# Side-chain substitutions in a minibinder against YjhB

The target is the ADP-ribose pyrophosphatase YjhB (NUDIX family) from Bacillales.

Target sequence: MDVVFRVNQSVFNYRVAGVWIENGHVLLHKMVGDEHWSLPGGRVRMMEDSKTSLKREISEELGIQVNVNQLLWIVENFFEYNRENYHELGLYYKVTAENGASYFQEGDFNGTEGKQLIFRWVPLNQFEKITLYPLFLRKKLKNLPRSTQYIIAKQ

Starting minibinder sequence: NKKKKYAKSIQLIVQKPSPENISFGLYFAIVLVGGNDTLSKKDLKLLAKKAKEGYNLKVGESISFSVKNFDIILKRNEDEEIVGDVLKRKKQ

Modelled complex:
Amino acid sequence: MDVVFRVNQSVFNYRVAGVWIENGHVLLHKMVGDEHWSLPGGRVRMMEDSKTSLKREISEELGIQVNVNQLLWIVENFFEYNRENYHELGLYYKVTAENGASYFQEGDFNGTEGKQLIFRWVPLNQFEKITLYPLFLRKKLKNLPRSTQYIIAKQ
Amino acid sequence: NKKKKYAKSIQLIVQKPSPENISFGLYFAIVLVGGNDTLSKKDLKLLAKKAKEGYNLKVGESISFSVKNFDIILKRNEDEEIVGDVLKRKKQ
């Protein structure tokens, strides 16, 4: 059961996202038909800590075991989606493959959850060619912080 | 020198700032870097006052102040965001 609740037109949800960088490219995903890309991840499951939730989400999406490393950003993200006002708590972790192997590949590919979820390794210097959310990632992914930053993000 | 003077730090970044979200951001940043330290009502009023001063900064300007054993530097960056370095002093 995901950590999410709704009060009237307002939604709180709690998400985790993985920053996985290989060969100057970050792993992004999107649903078929969507306009925008985002980092792999998902909602934190009730009674599951955030690192465990992220490891589980990546395993479900890609079939890969990752190490969940440094917490890069604690983000309060405020945005409107589908006529609802979202207040999202996002924890962004650096991730690496547990076995040390490279998973980099060119082009679009699917994970283990079917053809509706598209993955791509996107060059850090080519974000102008895609729509990437949340917007703070467009600059921050190019130079990861040494210590956790707390961001109040408004779209 | 940050290494000799400070035990911990966190950087707050406030997009589309207001006096209110800067003030809350500073409060929560102090909690994150200091853990269970209790700020007085006087301390919270100082944070609100400094948040308002920070909101009025021009790009490239900064202010510095202290609350308890925390040194704080607020700056408005080139993206019009308010950036706050919250630095916890070492004991003694």

All structures and binding outcomes described here are computed predictions, not measurements.

## 1. K16A+F24Y

Binder Lys16, in a loop, rests against target Lys154, while Phe24, in the binder's first helix, only grazes target Glu76 and Tyr150. The K16A+F24Y variant is predicted to bind more strongly than the starting design and becomes the parent.

Tyr24 hydrogen-bonds to Glu76 and lies against both it and target Ile152, and Ala16 keeps the Lys154 contact. The new hydroxyl plausibly anchors the ring, though removing a positive charge beside Lys154 may also help.

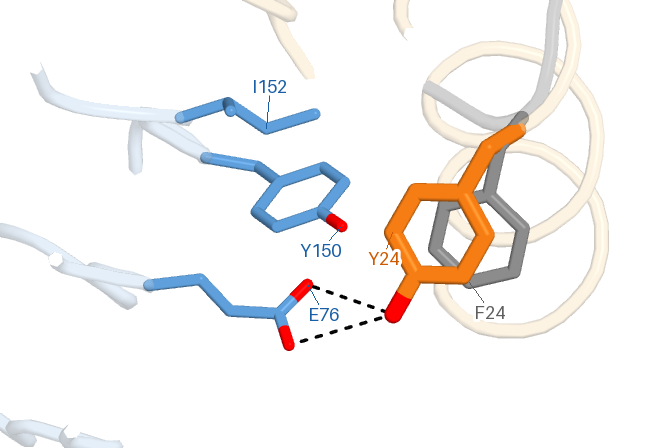
F24Y, with the old side chain gray, the new one orange, and target Glu76, Tyr150 and Ile152 blue. These views use one predicted model apiece and draw its polar contacts as dashes; only those that persist from model to model count as bonds in the text.

## 2. V14A+D79S

Val14, in the binder's first strand, contacts target Ile152, and binder loop residue Asp79 forms a salt bridge with target Lys139. Modelling of V14A+D79S indicates impaired binding, so the parent stays.

Ala14 scarcely reaches Ile152, Ser79 offers Lys139 a hydrogen bond instead of a countercharge, and binder Gln15 loses its hydrogen bond to the backbone of target Lys154. Both thinner packing and the lost ion pair could contribute.

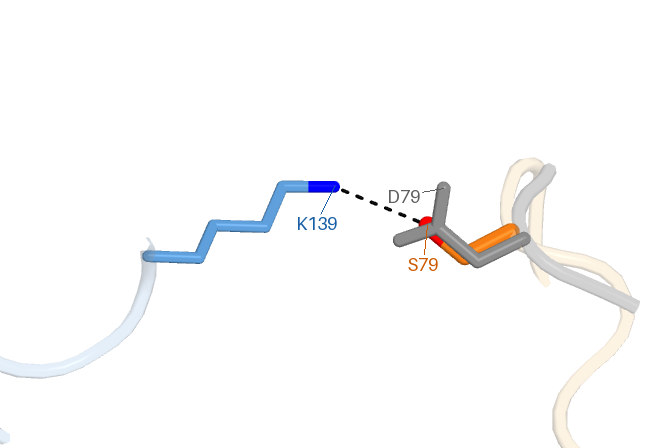
D79S beside target Lys139.

## 3. I10S+I13G

In the binder's first strand, Ile10 touches target Tyr150. Ile13 lies against target Gln149 and Ile151 and shares backbone hydrogen bonds with Tyr150 and Ile152. When introduced into the parent, I10S+I13G is predicted to impair binding severely, and is dropped.

The binder can no longer be placed reliably. Both substitutions remove nonpolar surface, and flexible glycine may loosen the strand that pairs with the target.

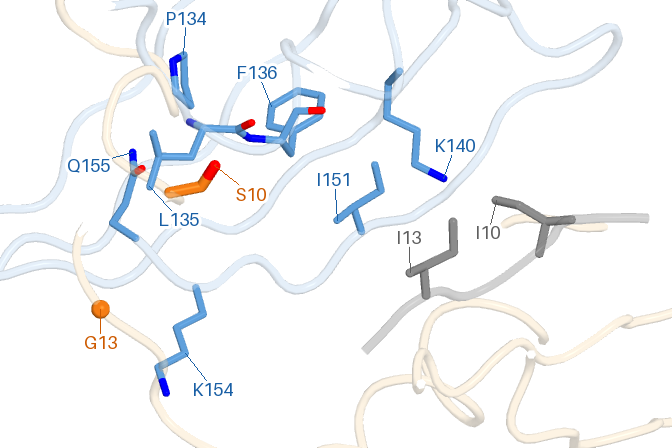
I10S+I13G laid onto the parent's pose, with target residues including Phe136, Lys140 and Ile151.

## 4. Q15N+G25M

Binder loop residue Gln15 touches target Ala153 and hydrogen-bonds to the backbone at Ile152 and Lys154. Gly25, in the binder's first helix, brushes target Tyr150 and Ile152. The parent is changed by Q15N+G25M, and a large predicted impairment follows, so the pair is discarded.

No dependable complex emerges. Asparagine may be too short to replace glutamine, or methionine may crowd the gap between helix and target.

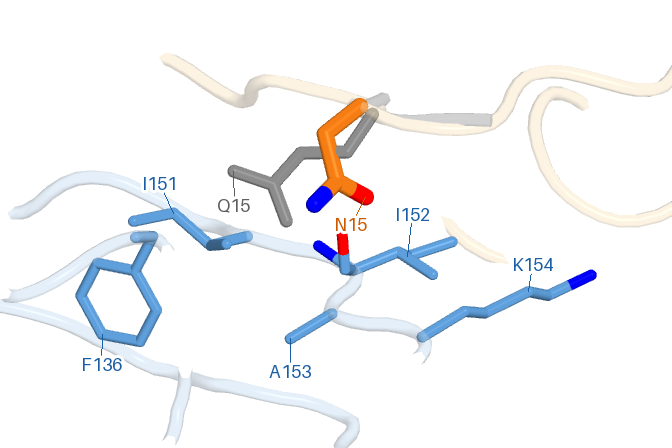
Q15N with target Phe136 and Ile151 through Lys154.

## 5. I13R+A29G

Binder Ile13 adjoins target Gln149 and Ile151, while Ala29, in the binder's first helix, lightly touches target Tyr150. The I13R+A29G variant is expected to bind far less strongly, and the parent is retained.

Its position on the target is uncertain. Arginine puts a charge where a branched hydrocarbon met Ile151, and glycine tends to destabilize helices; either could be responsible.

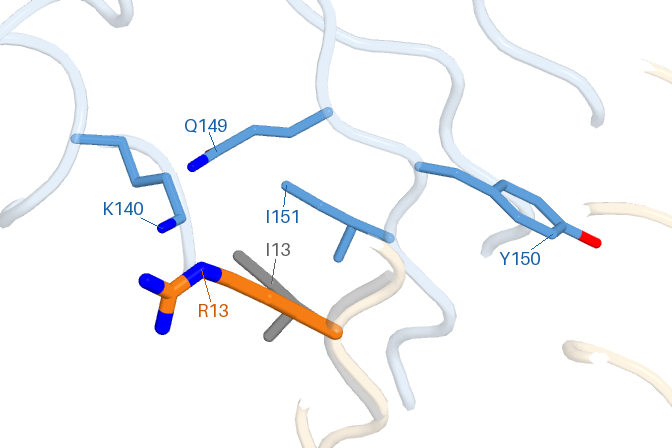
I13R with target Lys140, Gln149, Tyr150 and Ile151.

## 6. G25A+A29I

Binder Gly25 and Ala29 sit a helical turn apart, both just reaching target Tyr150, with Gly25 also near Ile152. The prediction for G25A+A29I is greatly impaired binding, and neither substitution is kept.

There is no trustworthy bound arrangement to inspect. Both residues grow, which suggests that this helical face has little spare room, although the pair cannot show whether Ala25 alone would fit.

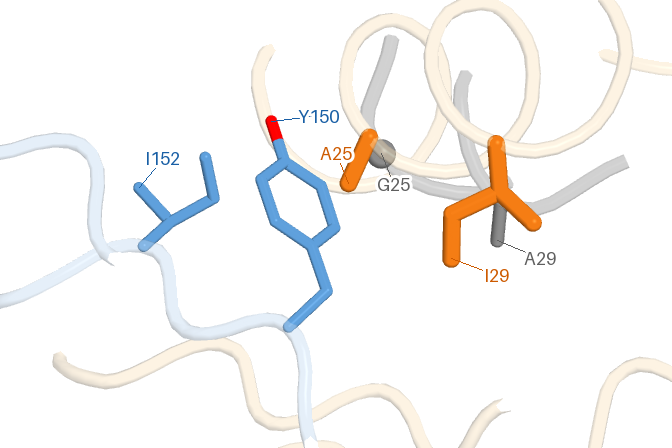
G25A+A29I beside target Tyr150 and Ile152.

## 7. Q15M+K52E

Binder Gln15 contacts the target from Ile152 to Lys154, whereas Lys52, in the binder's second helix, has no lasting target contact. Introducing Q15M+K52E improves predicted binding, and this design becomes the parent.

Met15 keeps the backbone pairing with Ile152 and nestles against target Phe136, Ile151 and Ala153. The hydrogen bond to Lys154 disappears and binder Ala16 loosens its contact there, while binder Glu81 gains a salt bridge to target Lys140. Covering a nonpolar patch probably outweighs the lost bond, though Glu52 might contribute by reducing the binder's positive charge.

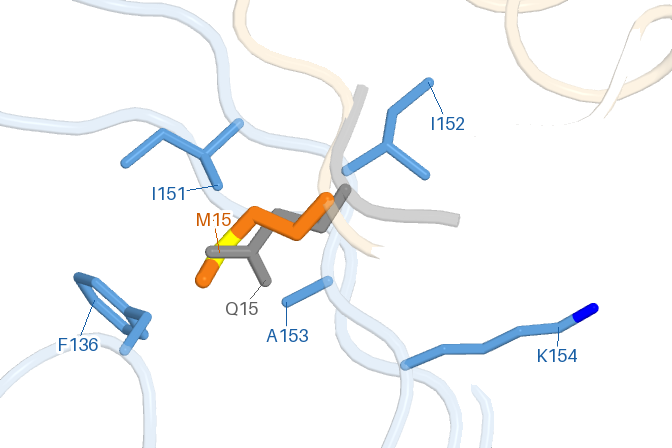
Q15M with target Phe136 and Ile151 through Lys154.

## 8. A16M+F28L

Binder Ala16 now only skims target Lys154, and Phe28, in the binder's first helix, leans on target Tyr150. The parent receives A16M+F28L. What follows is a predicted impairment, and the pair is set aside.

Met16 gains no real contact despite its length, and Leu28 still meets Tyr150. The contacts do not explain the decline, although an aromatic ring may suit Tyr150 better than leucine does.

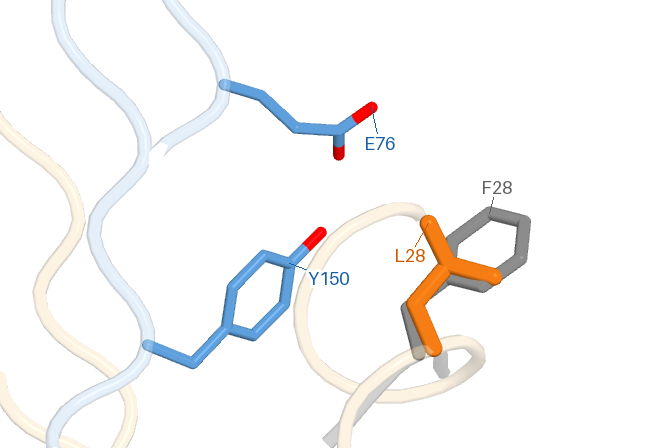
F28L beside target Glu76 and Tyr150.

## 9. L12I+I13R

Binder Leu12 contacts target Tyr150 and Ile152 on one face of the paired strands, and binder Ile13 contacts Gln149 and Ile151 on the other. The L12I+I13R variant is predicted to bind much less strongly and is not adopted.

The complex is poorly defined. Arg13 is a suspect, since design 5 shares it, but moving the branch point of residue 12 could also disturb the fit.

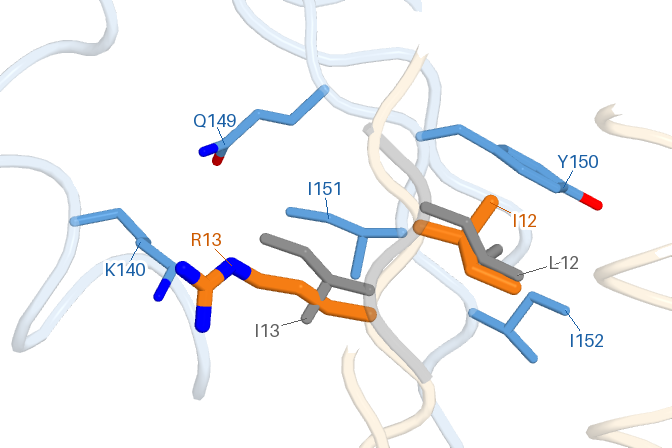
L12I+I13R with target Lys140 and Gln149 through Ile152.

## 10. I10S+G25I

Binder Ile10 rests on target Tyr150, and binder Gly25 makes glancing contact with Tyr150 and Ile152. Modelling of I10S+G25I gives severely impaired binding, leaving the parent in place.

No convincing binding mode appears. Serine withdraws nonpolar surface, while isoleucine adds bulk where there was no side chain and may push the helix away.

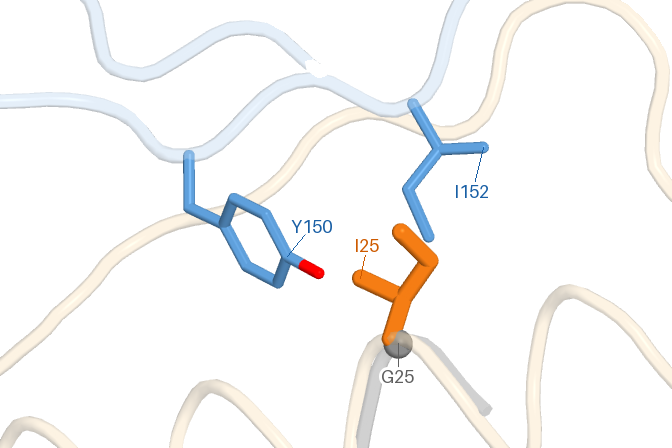
G25I laid onto the parent's pose, with target Tyr150 and Ile152.

## 11. Y27F+V31K

Tyr27 and Val31 belong to the binder's first helix, and neither touches the target consistently. When introduced into the parent, Y27F+V31K improves predicted binding, and both substitutions are carried forward.

The new residues also lack persistent target contacts. Elsewhere, binder Val14 takes over from Leu12 in contacting target Ile152. This exchange does not clearly explain the gain, which may reflect an indirect adjustment of the fold.

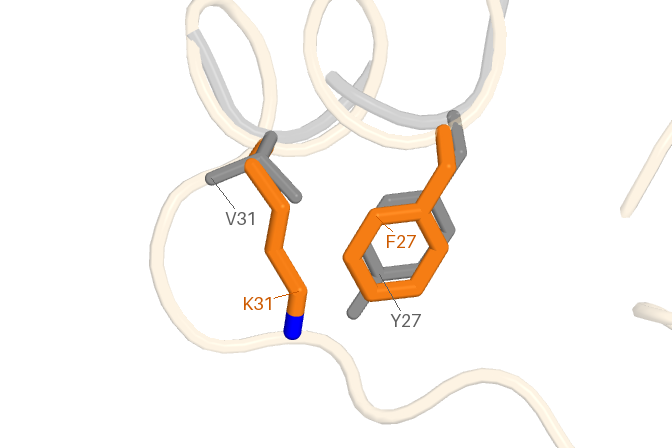
Y27F+V31K, with no target residue close enough to be drawn.

## 12. G25M+F28V

Binder Gly25 lies at the edge of contact with target Tyr150 and Ile152, and binder Phe28 sits against Tyr150. The parent is changed by G25M+F28V, with a large predicted impairment as the result. The pair is rejected.

As with every other design that replaces Gly25, placement is unreliable. Crowding is again plausible, but valine also has less reach than phenylalanine and is less suited to a helix.

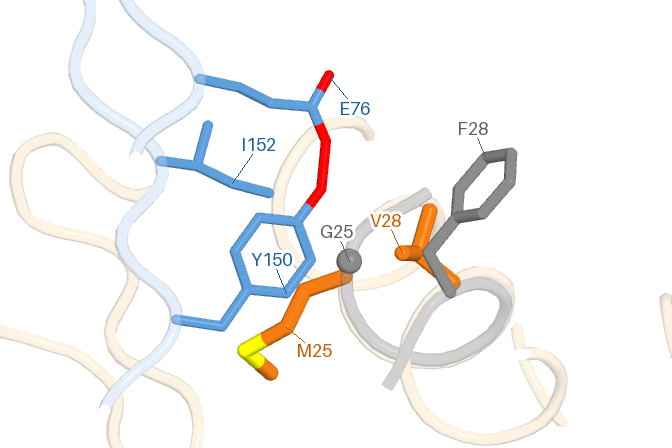
G25M+F28V with target Glu76, Tyr150 and Ile152.

## 13. L12F+I13T

Binder Leu12 touches target Tyr150, and the side chain of binder Ile13 meets target Gln149 and Ile151. The L12F+I13T variant is expected to bind far less strongly, so the parent stands.

Phe12 still contacts Tyr150, but binder Ala29 no longer does, perhaps displaced by the larger ring. Thr13 keeps the backbone hydrogen bonds while losing the side-chain packing. Strand pairing alone therefore seems insufficient to preserve predicted affinity.

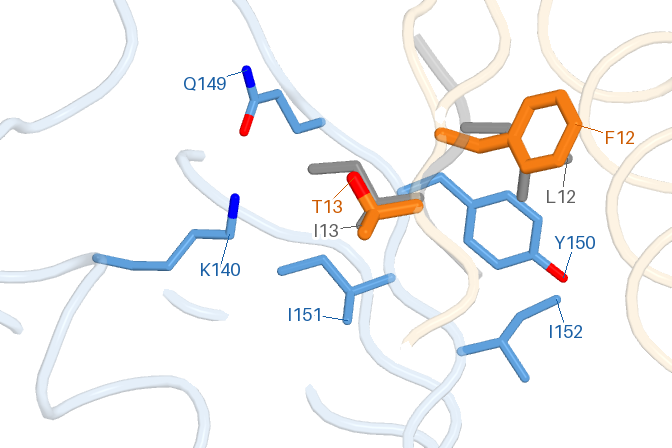
L12F+I13T with target Lys140 and Gln149 through Ile152.

## 14. Q11E+A29D

Gln11, in the binder's first strand, hydrogen-bonds to target Gln149 and pairs with the backbone of Tyr150, against which binder Ala29 rests. The computed outcome for Q11E+A29D is greatly impaired binding, and the design is abandoned.

The binder finds no well-defined position. Burying aspartate against Tyr150 would probably be costly, and glutamate lacks the amide donor that Gln11 may offer Gln149.

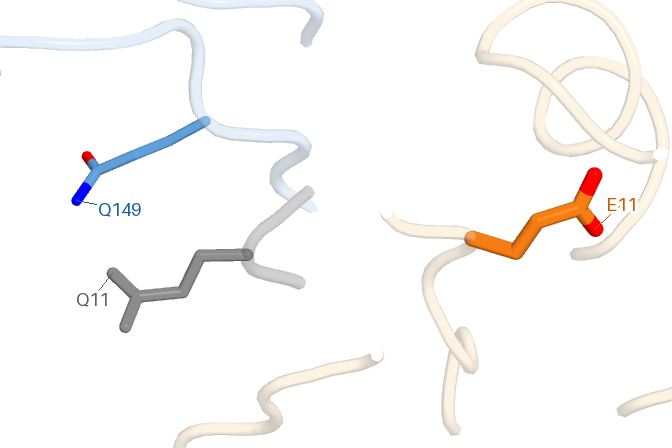
Q11E laid onto the parent's pose, beside target Gln149.

## 15. Y24L+L32M

Binder Tyr24 hydrogen-bonds to target Glu76 and contacts Ile152. Farther along the same helix, Leu32 meets target Ile74 and Tyr150. Introducing Y24L+L32M sharply impairs predicted binding, and the parent is kept.

Met32 retains both partners, but Leu24 makes no stable target contact. Binder Met15 also loses target Ala153, while binder Leu12 regains Ile152. Losing the tyrosine's ring and hydroxyl is the likeliest cause.

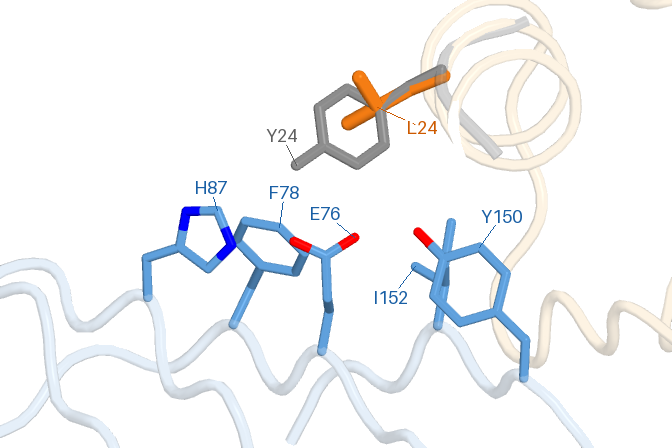
Y24L with target Glu76, Phe78, His87, Tyr150 and Ile152.

## 16. I13M+D79Q

Binder Ile13 lies against target Gln149 and Ile151, and binder Asp79 forms an ion pair with target Lys139. The parent receives I13M+D79Q. A large predicted impairment follows, and neither substitution is retained.

Met13 preserves the backbone pairing but trades its side-chain partners for target Lys140, while Gln79 hardly reaches Lys139. Contact with target Ile152 shifts from binder Val14 to Leu12. Hydrophobicity without isoleucine's shape may be inadequate, though the missing salt bridge could matter as much.

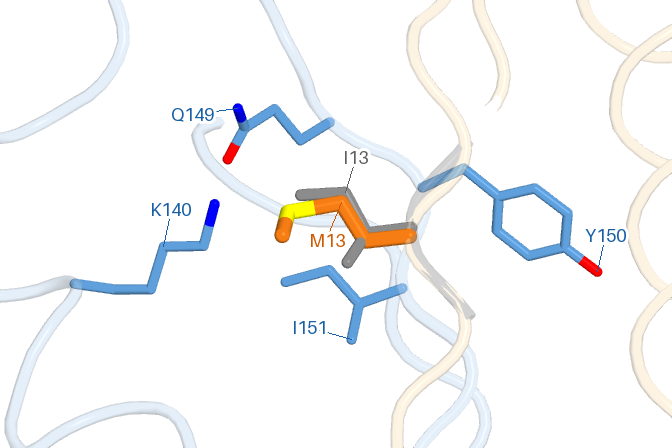
I13M with target Lys140, Gln149, Tyr150 and Ile151.

## 17. Y24F+D79E

Binder Tyr24 engages target Glu76 through its hydroxyl, and binder Asp79 lies against target Lys139 in a salt bridge. Modelling of Y24F+D79E indicates impaired binding, so the parent remains.

Phe24 loses the hydrogen bond and only brushes the target, while Glu79 keeps the salt bridge with less packing. Binder Leu12 and Ala16 gain contacts with target Ile152 and Lys154, respectively, and binder Ala29 loses Tyr150. Together with design 1, this supports a role for the hydroxyl without isolating it.

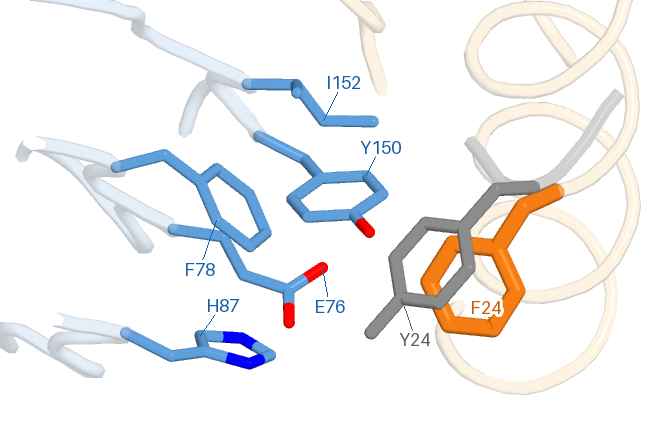
Y24F with target Glu76, Phe78, His87, Tyr150 and Ile152.

## 18. I10S+N21Y

Binder Ile10 contacts target Tyr150, and Asn21, in the binder's first helix, grazes target Ile152 and Lys154. The I10S+N21Y variant is predicted to bind far less strongly and is discarded.

Like the other designs containing Ser10, it cannot be positioned with confidence. That pattern implicates the loss of Ile10, although tyrosine may also be too large at position 21.

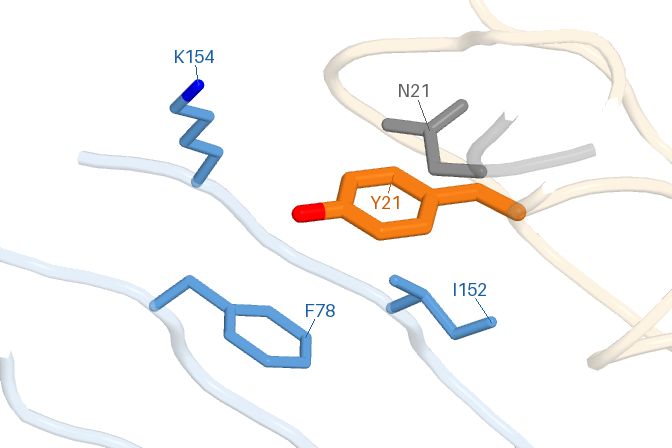
N21Y with target Phe78, Ile152 and Lys154.

## What the target asks of a binder

Design 11 is the best overall, carrying Q15M+K16A+F24Y+Y27F+V31K+K52E. It is predicted to bind far better than the starting design, through a confidently modelled interface.

Final sequence: NKKKKYAKSIQLIVMAPSPENISYGLFFAIKLVGGNDTLSKKDLKLLAKKAEEGYNLKVGESISFSVKNFDIILKRNEDEEIVGDVLKRKKQ

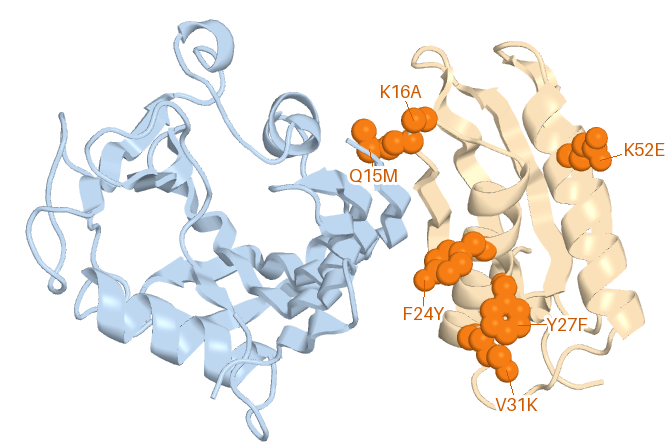
The final complex, with the target pale blue, the binder pale orange, and side chains that differ from the start as orange spheres.

The predictions favor a binder strand that pairs with the backbone of target Tyr150 and Ile152 and packs on both faces. Binder Ile10, Leu12 and Val14 supply nonpolar side chains on one face. On the other, Gln11 hydrogen-bonds to target Gln149, branched Ile13 covers Ile151, and Met15 extends to target Phe136 and Ala153.

On the binder's helix, they favor tyrosine at 24 to hydrogen-bond with target Glu76, small residues at 25 and 29, an aromatic ring at 28, and a nonpolar residue at 32, most of them gathered around target Tyr150. Aspartate at binder position 79 complements target Lys139.

Because substitutions come in pairs, each preference is an inference. The predictions disfavor designs that put serine at 10, replace Ile13, shorten Val14, add bulk or charge at 25 or 29, remove the Tyr24 hydroxyl, or neutralize Asp79.